Mutational analysis of a minibinder against a peptidase inhibitor family I36 protein

The target is a peptidase inhibitor family I36 protein from Actinomycetes, possibly a single domain of it.

Target sequence: MSNSRRASAGTLRTRAAAMLSAVALATSGLVGLSAGPANAIPRTNYCGSSYGFLKSWTIEWRTLPGGYIDVYYNSSNGYNCVIARTNDSVIKSAWDIYVGARPSGGTWVRDGDKAGQHFTQYAGPVYVYAPHNCIDIVGGFDTSGGGSGQGYTGVHCG

Starting binder sequence: QEKVFKFKSPNEFFYRIMPTLNKKELKEFLEYYKAKRKRYIKKMSPEQLKELEEAYKKAKKKLKKLQ

The predicted pose of the binder on its target:
Amino acid sequence: MSNSRRASAGTLRTRAAAMLSAVALATSGLVGLSAGPANAIPRTNYCGSSYGFLKSWTIEWRTLPGGYIDVYYNSSNGYNCVIARTNDSVIKSAWDIYVGARPSGGTWVRDGDKAGQHFTQYAGPVYVYAPHNCIDIVGGFDTSGGGSGQGYTGVHCG
Amino acid sequence: QEKVFKFKSPNEFFYRIMPTLNKKELKEFLEYYKAKRKRYIKKMSPEQLKELEEAYKKAKKKLKKLQ
Repeated sequence: MSNSRRASAGTLRTRAAAMLSAVALATSGLVGLSAGPANAIPRTNYCGSSYGFLKSWTIEWRTLPGGYIDVYYNSSNGYNCVIARTNDSVIKSAWDIYVGARPSGGTWVRDGDKAGQHFTQYAGPVYVYAPHNCIDIVGGFDTSGGGSGQGYTGVHCG
Repeated sequence: QEKVFKFKSPNEFFYRIMPTLNKKELKEFLEYYKAKRKRYIKKMSPEQLKELEEAYKKAKKKLKKLQ
């Protein structure tokens, strides 16, 4: 019921999914700053402490790294957790950020595409059970200078 | 094997998945586009507004075929 990802300017917070086993997986991510562009919105683990960061995929905007799709994984329960976010070094103002993930070939689990949402900072977390499968991921957003979106199929296959 | 696909706009993802949406999901999609237009009409370019209205019409047509 709480939805802290309001569409107004400002920082949104998203509650982590319930039913998480608390493990020290939140220690990942510091070195990730060298892998991303400078001044990007920091990668934050909104998935929960039992989810470990795996990798970020780029959402291109006009050939620039406009945003990222972050994937986390919980090896205790086999769930992938996916978040889409903008790169604030490139995108100064965005709206209607969305994210999607699915077990490859399966049904999309989506966030950010409902009437009461209209997120401006990030979308997700979305959770997908795929302990022995690849997943497909997608993310995108609009700006007054045009929108963007990008997807990847067949990622994190084991 | 990882494969990448790019969109010119957020609407292209929705066009890709639209054939798989059921009636409830299409209704939610229509409400989302109505809210998006209301919320951002002053910030949209004419091109963005045209794309949004075209996406809305396609989703509405698909919903009618399912009823």

All structures and binding changes described here are computed predictions, not laboratory measurements.

The first trial mutates binder lysine 8 to glutamine, isoleucine 17 to aspartate and methionine 44 to tyrosine. Ile17, in the first helix, packs against target Trp108 and Arg110, while the loop residue Lys8 only grazes target Gly147 and Ser148, and Met44 grazes target Trp95. In this binder, the combination is predicted to reduce binding sharply. No reliable bound structure emerges. A charge in place of a hydrophobic contact is a plausible cause, but the mutations cannot be separated, and the starting design remains the parent.

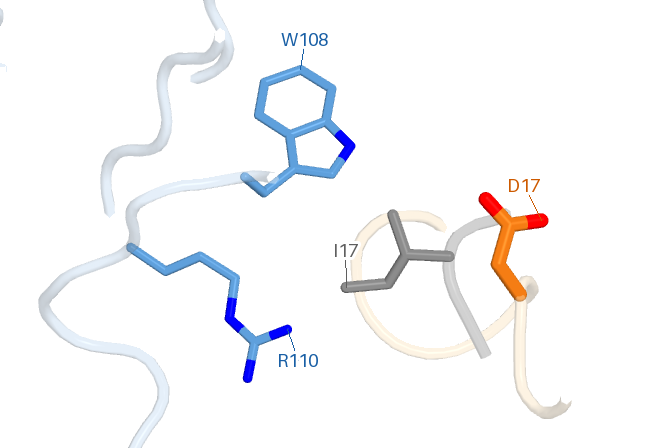
Isoleucine 17 to aspartate beside target Trp108 and Arg110, with the old side chain in gray, the new one in orange and target residues in blue. These views use one predicted model apiece and draw its polar contacts as dashes; a bond that most other predictions lack is treated as absent in the text.

Trial 2 changes only isoleucine 17 to asparagine, at the same contact with target Trp108 and Arg110. The mutation weakens predicted binding. Asn17 hardly reaches Trp108, and binder Phe13 also loses that tryptophan, although binder Phe5 gains it. A polar side chain, even an uncharged one, probably covers the indole ring less well than isoleucine does.

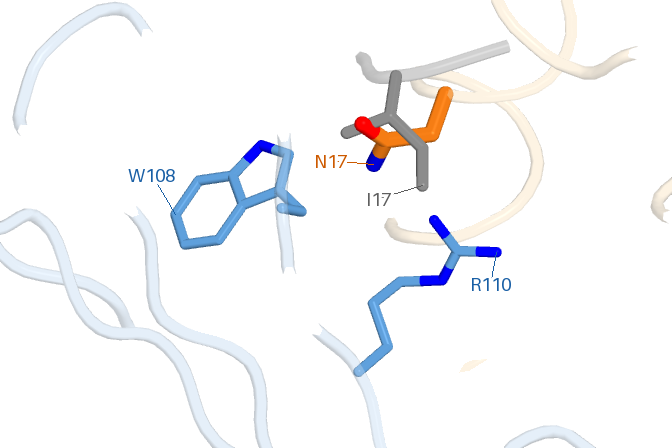
Isoleucine 17 to asparagine, with target Trp108 and Arg110.

Trial 3 mutates arginine 39 to glutamate in the second helix, where the arginine lies against target His118. Introduced into this binder, the mutation is a large setback for predicted binding. Glu39 makes only marginal contact with His118, and binder Tyr32 and Tyr40 stop packing on target Asp96. The shorter side chain may cover the histidine poorly, and its negative charge may be unwelcome on a helix that faces an aspartate.

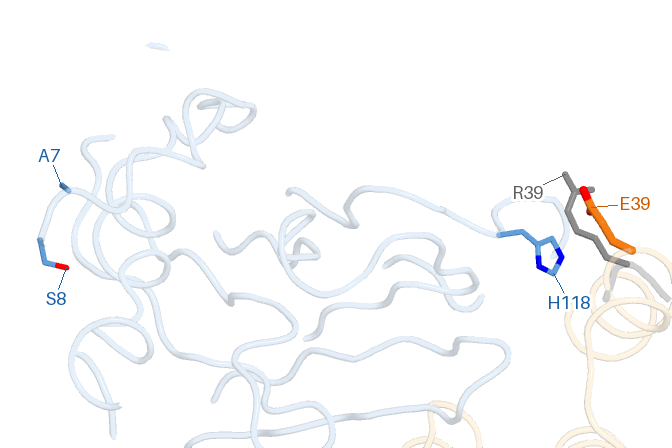
Arginine 39 to glutamate, with target Ala7, Ser8 and His118.

Trial 4 mutates alanine 35 to asparagine, one helical turn earlier, where the alanine just brushes target His118. In this binder, the mutation boosts predicted binding. Asn35 packs against His118, binder Glu28 and Glu31 gain contact with target Ala115, and binder Tyr32 forms a hydrogen bond to the backbone of target Gly112, while binder Tyr40 loses target Asp96. The larger side chain probably fills a gap and settles the helix against this loop. The variant becomes the parent.

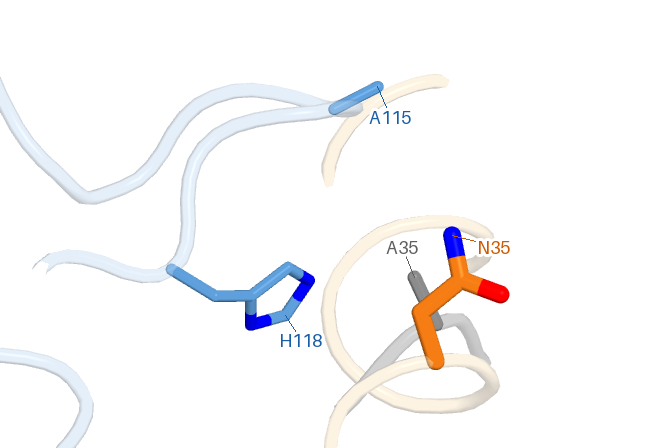
Alanine 35 to asparagine, with target Ala115 and His118.

Trial 5 mutates proline 10 to arginine in the loop after the binder's strand. The proline packs on target Tyr98, Asp142 and Gly147, and its backbone hydrogen-bonds to Tyr98. The mutation is predicted to weaken binding greatly. Arg10 still touches Tyr98 but reaches to the backbone of target Asp96 and Gly112, while binder Tyr32 loses its bond to Gly112 and Asn35 loses target His118. The long side chain appears to intrude on the second helix's site.

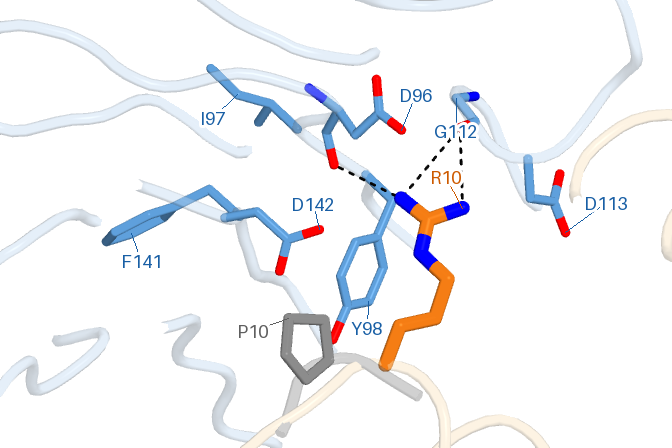
Proline 10 to arginine, with target residues including Asp96, Tyr98, Gly112 and Asp142.

Trial 6 mutates phenylalanine 13 to tyrosine in the first helix, where the ring sits among target Tyr98, Trp108, Arg110 and Val138. Introduced into this binder, the mutation is a predicted setback for binding. Tyr13 hydrogen-bonds to target Asp113 but leaves Trp108 and Arg110, and binder Ile17 also loses Trp108. The hydroxyl seems to draw the ring toward a polar partner at the expense of packing.

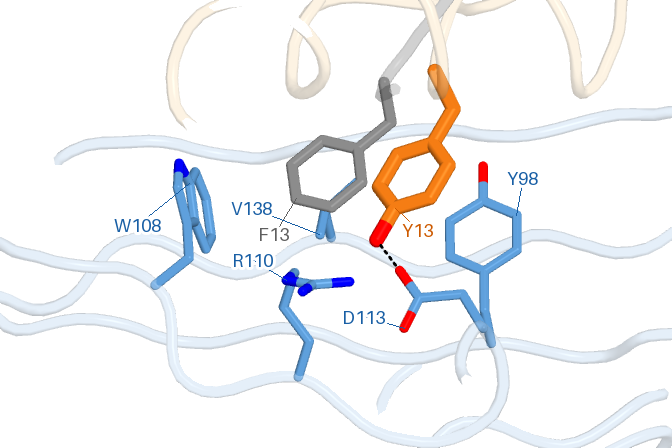
Phenylalanine 13 to tyrosine, with target Tyr98, Trp108, Arg110, Asp113 and Val138.

Trial 7 mutates glutamate 28 to tryptophan in the second helix. The glutamate rests on target Lys114 and Ala115 and hydrogen-bonds to the Ala115 backbone. In this binder, the mutation strongly reduces predicted binding. Trp28 touches both residues but lacks the hydrogen bond, and binder Gln48 loses its bond to target Asp142. An acidic hydrogen-bond acceptor probably suits this lysine-bearing loop better than a bulky ring.

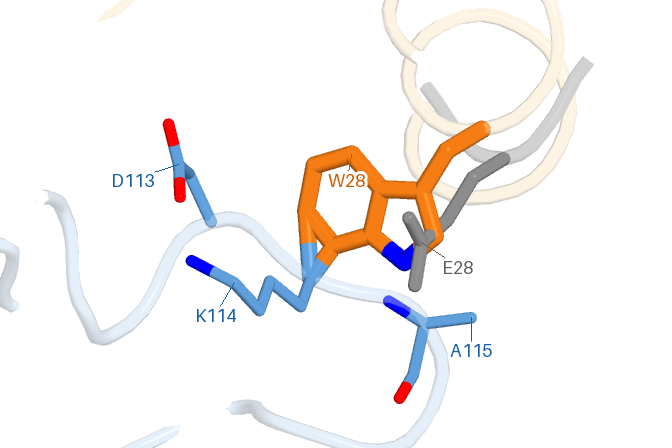
Glutamate 28 to tryptophan, with target Asp113, Lys114 and Ala115.

Trial 8 mutates phenylalanine 13 to valine, again at the site formed by target Tyr98, Trp108, Arg110 and Val138. The mutation weakens modelled binding by a wide margin. Val13 retains only Tyr98 and Val138, and new contacts from binder Leu21 and Glu25 to Arg110 do not compensate. Valine, like tyrosine, loses Trp108 and Arg110, which suggests that the site needs both the reach and the nonpolar character of phenylalanine.

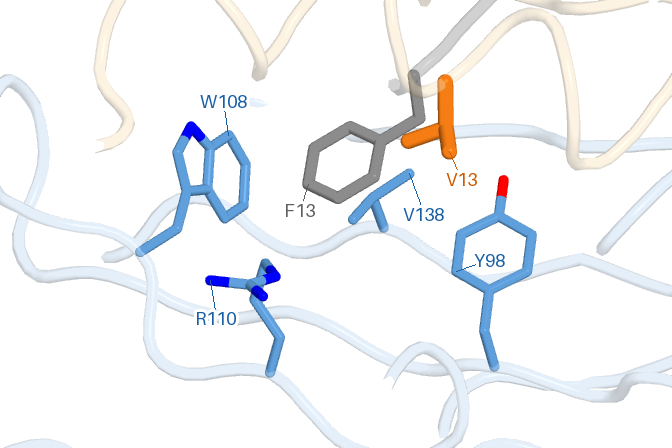
Phenylalanine 13 to valine, with target Tyr98, Trp108, Arg110 and Val138.

Trial 9 mutates glutamate 31 to aspartate in the second helix, where the glutamate packs against target Ala115. Introduced into this binder, the mutation is expected to be a setback for binding. Asp31 has no persistent contact with the target. Because the charge is unchanged, the likely cause is the shorter reach, perhaps together with aspartate's weaker preference for helices.

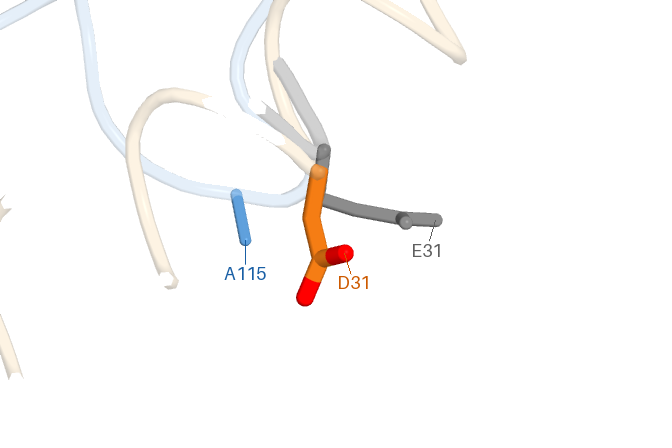
Glutamate 31 to aspartate, with target Ala115.

Trial 10 combines glutamate 28 to leucine, arginine 39 to glutamate and glutamine 48 to tyrosine. Glu28 contacts target Lys114 and Ala115, Arg39 contacts target His118, and Gln48, in the third helix, hydrogen-bonds to target Asp142 and the Thr143 backbone. In this binder, the set is predicted to reduce binding severely. The complex cannot be modelled with confidence. Glu39 was already costly alone, so the result says little about the other two mutations.

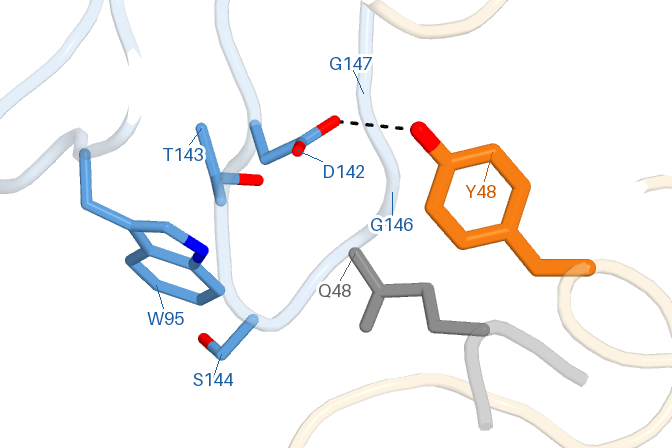
Glutamine 48 to tyrosine, with target residues including Trp95, Asp142 and Thr143.

Trial 11 combines valine 4 to isoleucine, lysine 36 to glutamate and tyrosine 40 to aspartate. Val4, in the strand, packs on target Gln150 and Tyr152. In the second helix, Lys36 forms salt bridges with target Asp96 and Asp142, and Tyr40 lies on target Trp95. Together the mutations greatly weaken predicted binding. The binder's placement is uncertain, but repulsion between the new carboxylates and the target's aspartates is a reasonable explanation, although no mutation is isolated.

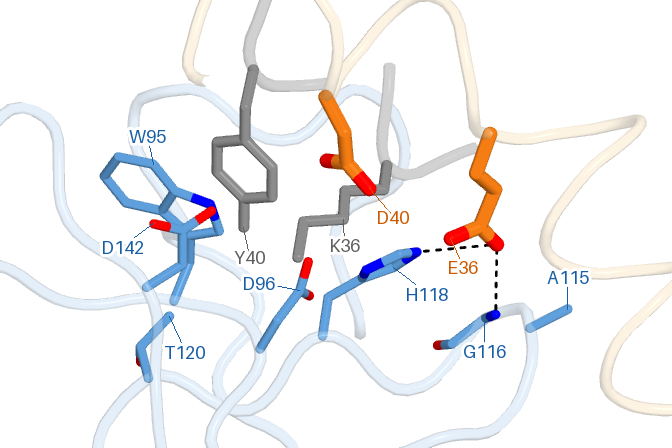
Lysine 36 to glutamate and tyrosine 40 to aspartate, with target residues including Trp95, Asp96 and Asp142.

Trial 12 combines phenylalanine 5 to valine, phenylalanine 13 to tyrosine and tyrosine 32 to phenylalanine. Phe5 pairs through its backbone with target Gly151 and packs along Gly151 to Thr153, and Phe13 occupies the site beside target Trp108. Tyr32 packs on target Asp96, Asp113, Lys114 and His118 and hydrogen-bonds to Asp96 and the Gly112 backbone. Introduced into this binder, the set is roughly neutral for predicted binding. Val5 keeps only the backbone bond, Tyr13 again shifts toward Asp113, and Phe32 keeps its packing without hydrogen bonds. Since Tyr13 alone was unfavorable, one or both of the others may offset it. The parent is unchanged.

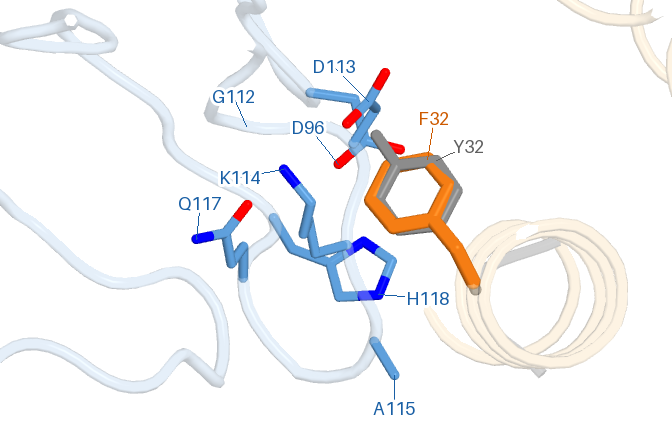
Tyrosine 32 to phenylalanine, with target residues including Asp96, Gly112, Asp113, Lys114 and His118.

Trial 13 tests tyrosine 32 to phenylalanine alone, removing the hydroxyl that bonds to target Asp96 and Gly112. In this binder, the mutation is computed to boost binding. Phe32 packs on target Asp96, Gly112, Asp113, Lys114 and His118. The ring evidently matters more than the hydrogen bonds, which may not repay the cost of stripping water from the hydroxyl. This variant, carrying Phe32 and Asn35, becomes the parent.

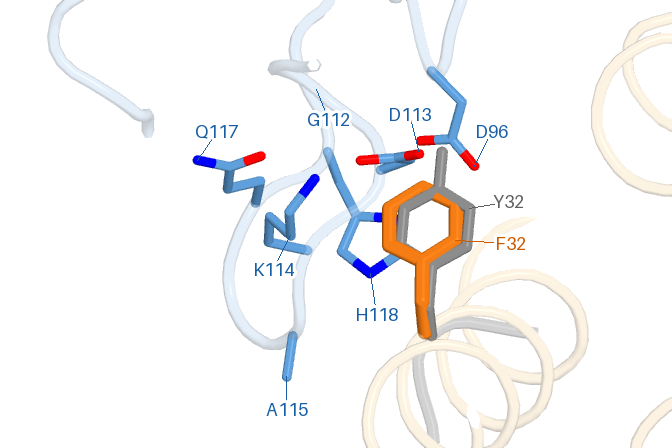
Tyrosine 32 to phenylalanine as a single mutation, with target residues including Asp96, Gly112 and His118.

Trial 14 combines phenylalanine 13 to isoleucine, phenylalanine 14 to alanine and lysine 36 to tyrosine. Phe13 fills the site between target Tyr98 and Trp108, neighboring Phe14 touches target Asp113, and Lys36 pairs with target Asp96 and Asp142. The combination markedly weakens predicted binding. No dependable complex is obtained. Losing aromatic packing and salt bridges together could account for this, but the individual costs are unknown.

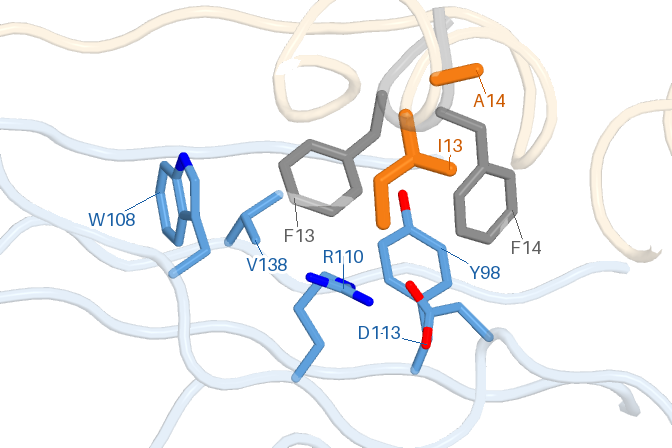
Phenylalanine 13 to isoleucine and phenylalanine 14 to alanine, with target Tyr98, Trp108, Arg110, Asp113 and Val138.

Trial 15 combines glutamate 31 to lysine, phenylalanine 32 to tyrosine and glutamine 48 to asparagine. Glu31 touches target Ala115, Phe32 lies between target Asp96 and the loop from Gly112 to His118, and Gln48 bonds to target Asp142 and Thr143. Introduced into this binder, the set is a major predicted setback for binding. Lys31 scarcely meets Ala115, Tyr32 hydrogen-bonds to Asp96 but no longer packs on it or Gly112, and Asn48 keeps only Asp142. Binder Phe13 and Ile17 also lose target Trp108. Reversing the previous gain probably contributes, though the other mutations may as well.

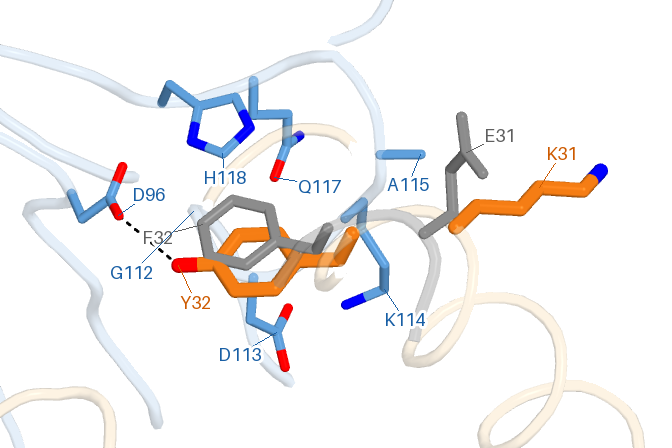
Phenylalanine 32 to tyrosine and glutamate 31 to lysine, with target residues including Asp96, Gly112, Lys114 and Ala115.

Trial 16 combines phenylalanine 5 to leucine, tyrosine 40 to proline and glutamine 48 to threonine. Phe5 runs along target Gly151 to Thr153, Tyr40 covers target Trp95, and Gln48 bonds to target Asp142 and Thr143. In this binder, the mutations reduce predicted binding substantially. Leu5 preserves the strand pairing, but Pro40 has no stable target contact and Thr48 loses the hydrogen bonds. Proline may also distort the second helix, consistent with binder Asn35 leaving target His118, although its effect is not isolated.

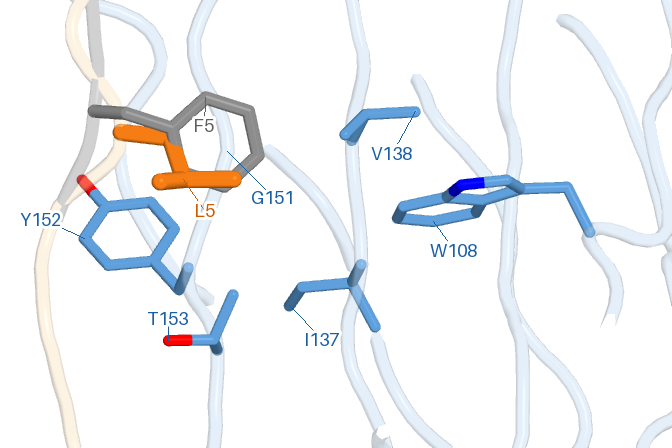
Phenylalanine 5 to leucine, with target residues including Gly151, Tyr152 and Thr153.

Trial 17 mutates tyrosine 40 to phenylalanine, at the contact with target Trp95. The mutation is predicted to weaken binding. Phe40 keeps Trp95 and adds target Asp96 and His118, while binder Gln48 loses its bond to target Asp142. These contacts do not clearly explain the result. Removing a hydroxyl is thus favored at position 32 but not at position 40.

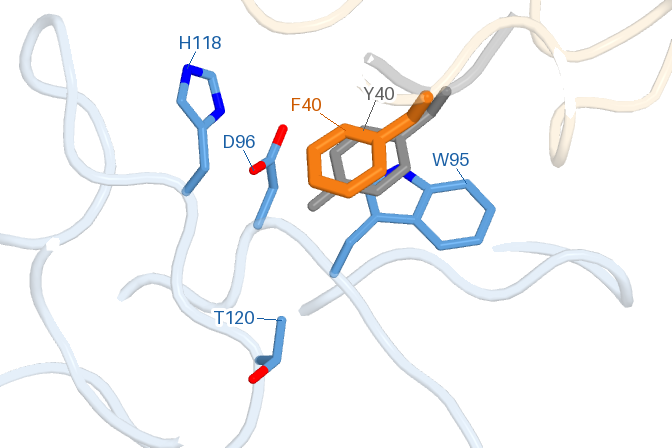
Tyrosine 40 to phenylalanine, with target Trp95, Asp96, His118 and Thr120.

Trial 18 combines glutamate 2 to proline, valine 4 to leucine and phenylalanine 5 to valine. Glu2 hydrogen-bonds to target Trp57 and packs on it and Val155, Val4 touches target Gln150 and Tyr152, and Phe5 lies along target Gly151 to Thr153. Introduced into this binder, the set is an improvement for predicted binding. Pro2 and Leu4 keep the packing partners of the residues they replace, and Val5 touches only Gly151, retaining the backbone bond. Binder Phe7 gains target Gln150, and binder Pro10 shifts toward target Ser148. Proline may suit the tryptophan surface and valine the strand conformation, but neither can be credited separately. All three mutations pass into the new parent.

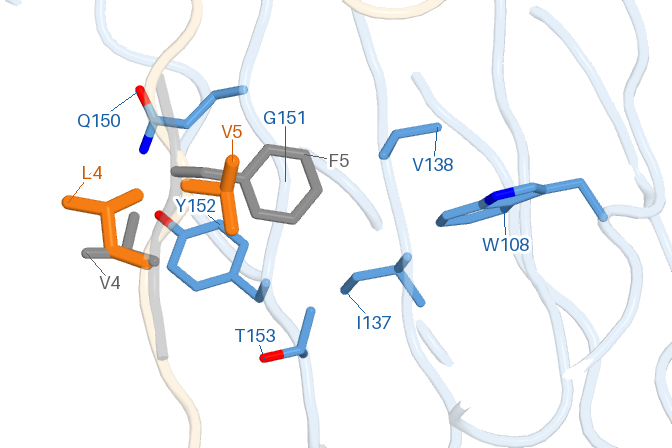
Phenylalanine 5 to valine and valine 4 to leucine, with target residues including Gln150, Gly151, Tyr152 and Thr153.

Trial 19 combines proline 2 to glutamate, valine 5 to phenylalanine and proline 10 to arginine. Pro2 rests on target Trp57 and Val155, Val5 pairs with target Gly151, and Pro10 packs on target Phe141, Gly147 and Ser148 and bonds to Tyr98. In this binder, the combination sharply reduces predicted binding. Glu2 and Phe5 recover their earlier contacts, while Arg10 again reaches the backbone of target Asp96 and Gly112, and binder Glu28 and Gln48 lose hydrogen bonds. Arg10 is the likeliest cause, given its effect alone, though the reversions may add to it.

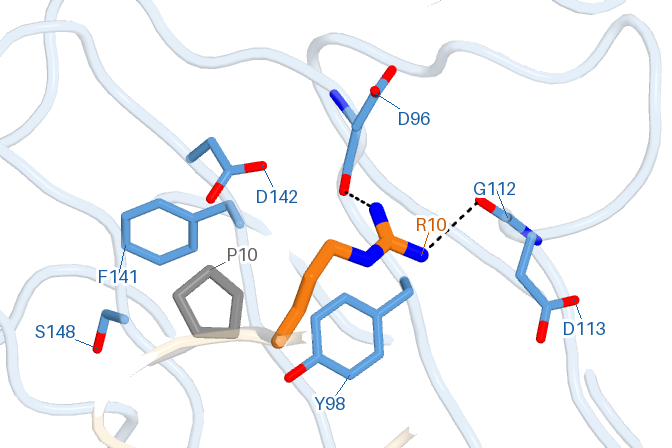
Proline 10 to arginine, with target residues including Asp96, Tyr98, Gly112 and Ser148.

The best design is that of trial 18, which carries Pro2, Leu4, Val5, Phe32 and Asn35. Its interface is modelled with confidence, and its predicted binding is far better than that of the starting design.

Final binder sequence: QPKLVKFKSPNEFFYRIMPTLNKKELKEFLEFYKNKRKRYIKKMSPEQLKELEEAYKKAKKKLKKLQ

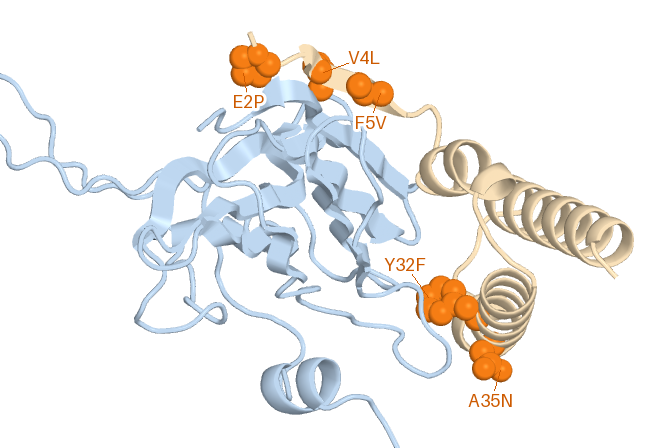
The final complex, with the target in pale blue, the binder in pale orange and side chains that differ from the start as orange spheres.

The predictions favor a binder strand that pairs through the backbone of positions 3, 5 and 7 with target Thr153, Gly151 and Gly149. Nonpolar Pro2, Leu4 and Val5 are favored as a group, and position 5 need not be aromatic. Compact proline is preferred to arginine at position 10. The target surface around Tyr98, Trp108, Arg110 and Val138 is best met by phenylalanine at binder position 13 and a hydrophobic side chain such as isoleucine at 17.

Along the second helix, the predictions favor glutamates at 28 and 31 against target Ala115, phenylalanine at 32, asparagine at 35 and arginine at 39 against target His118, and tyrosine at 40 on target Trp95. Binder Lys36 and Gln48, which engage the acidic patch of target Asp96 and Asp142, appear worth keeping, although each is changed only in combinations. The predictions disfavor polar or smaller replacements facing target Trp108, bulk at 28, shortening at 31, and probably acidic residues or proline from 36 to 40. They also caution against trading packing for a hydrogen bond, since phenylalanine is preferred to tyrosine at both 13 and 32.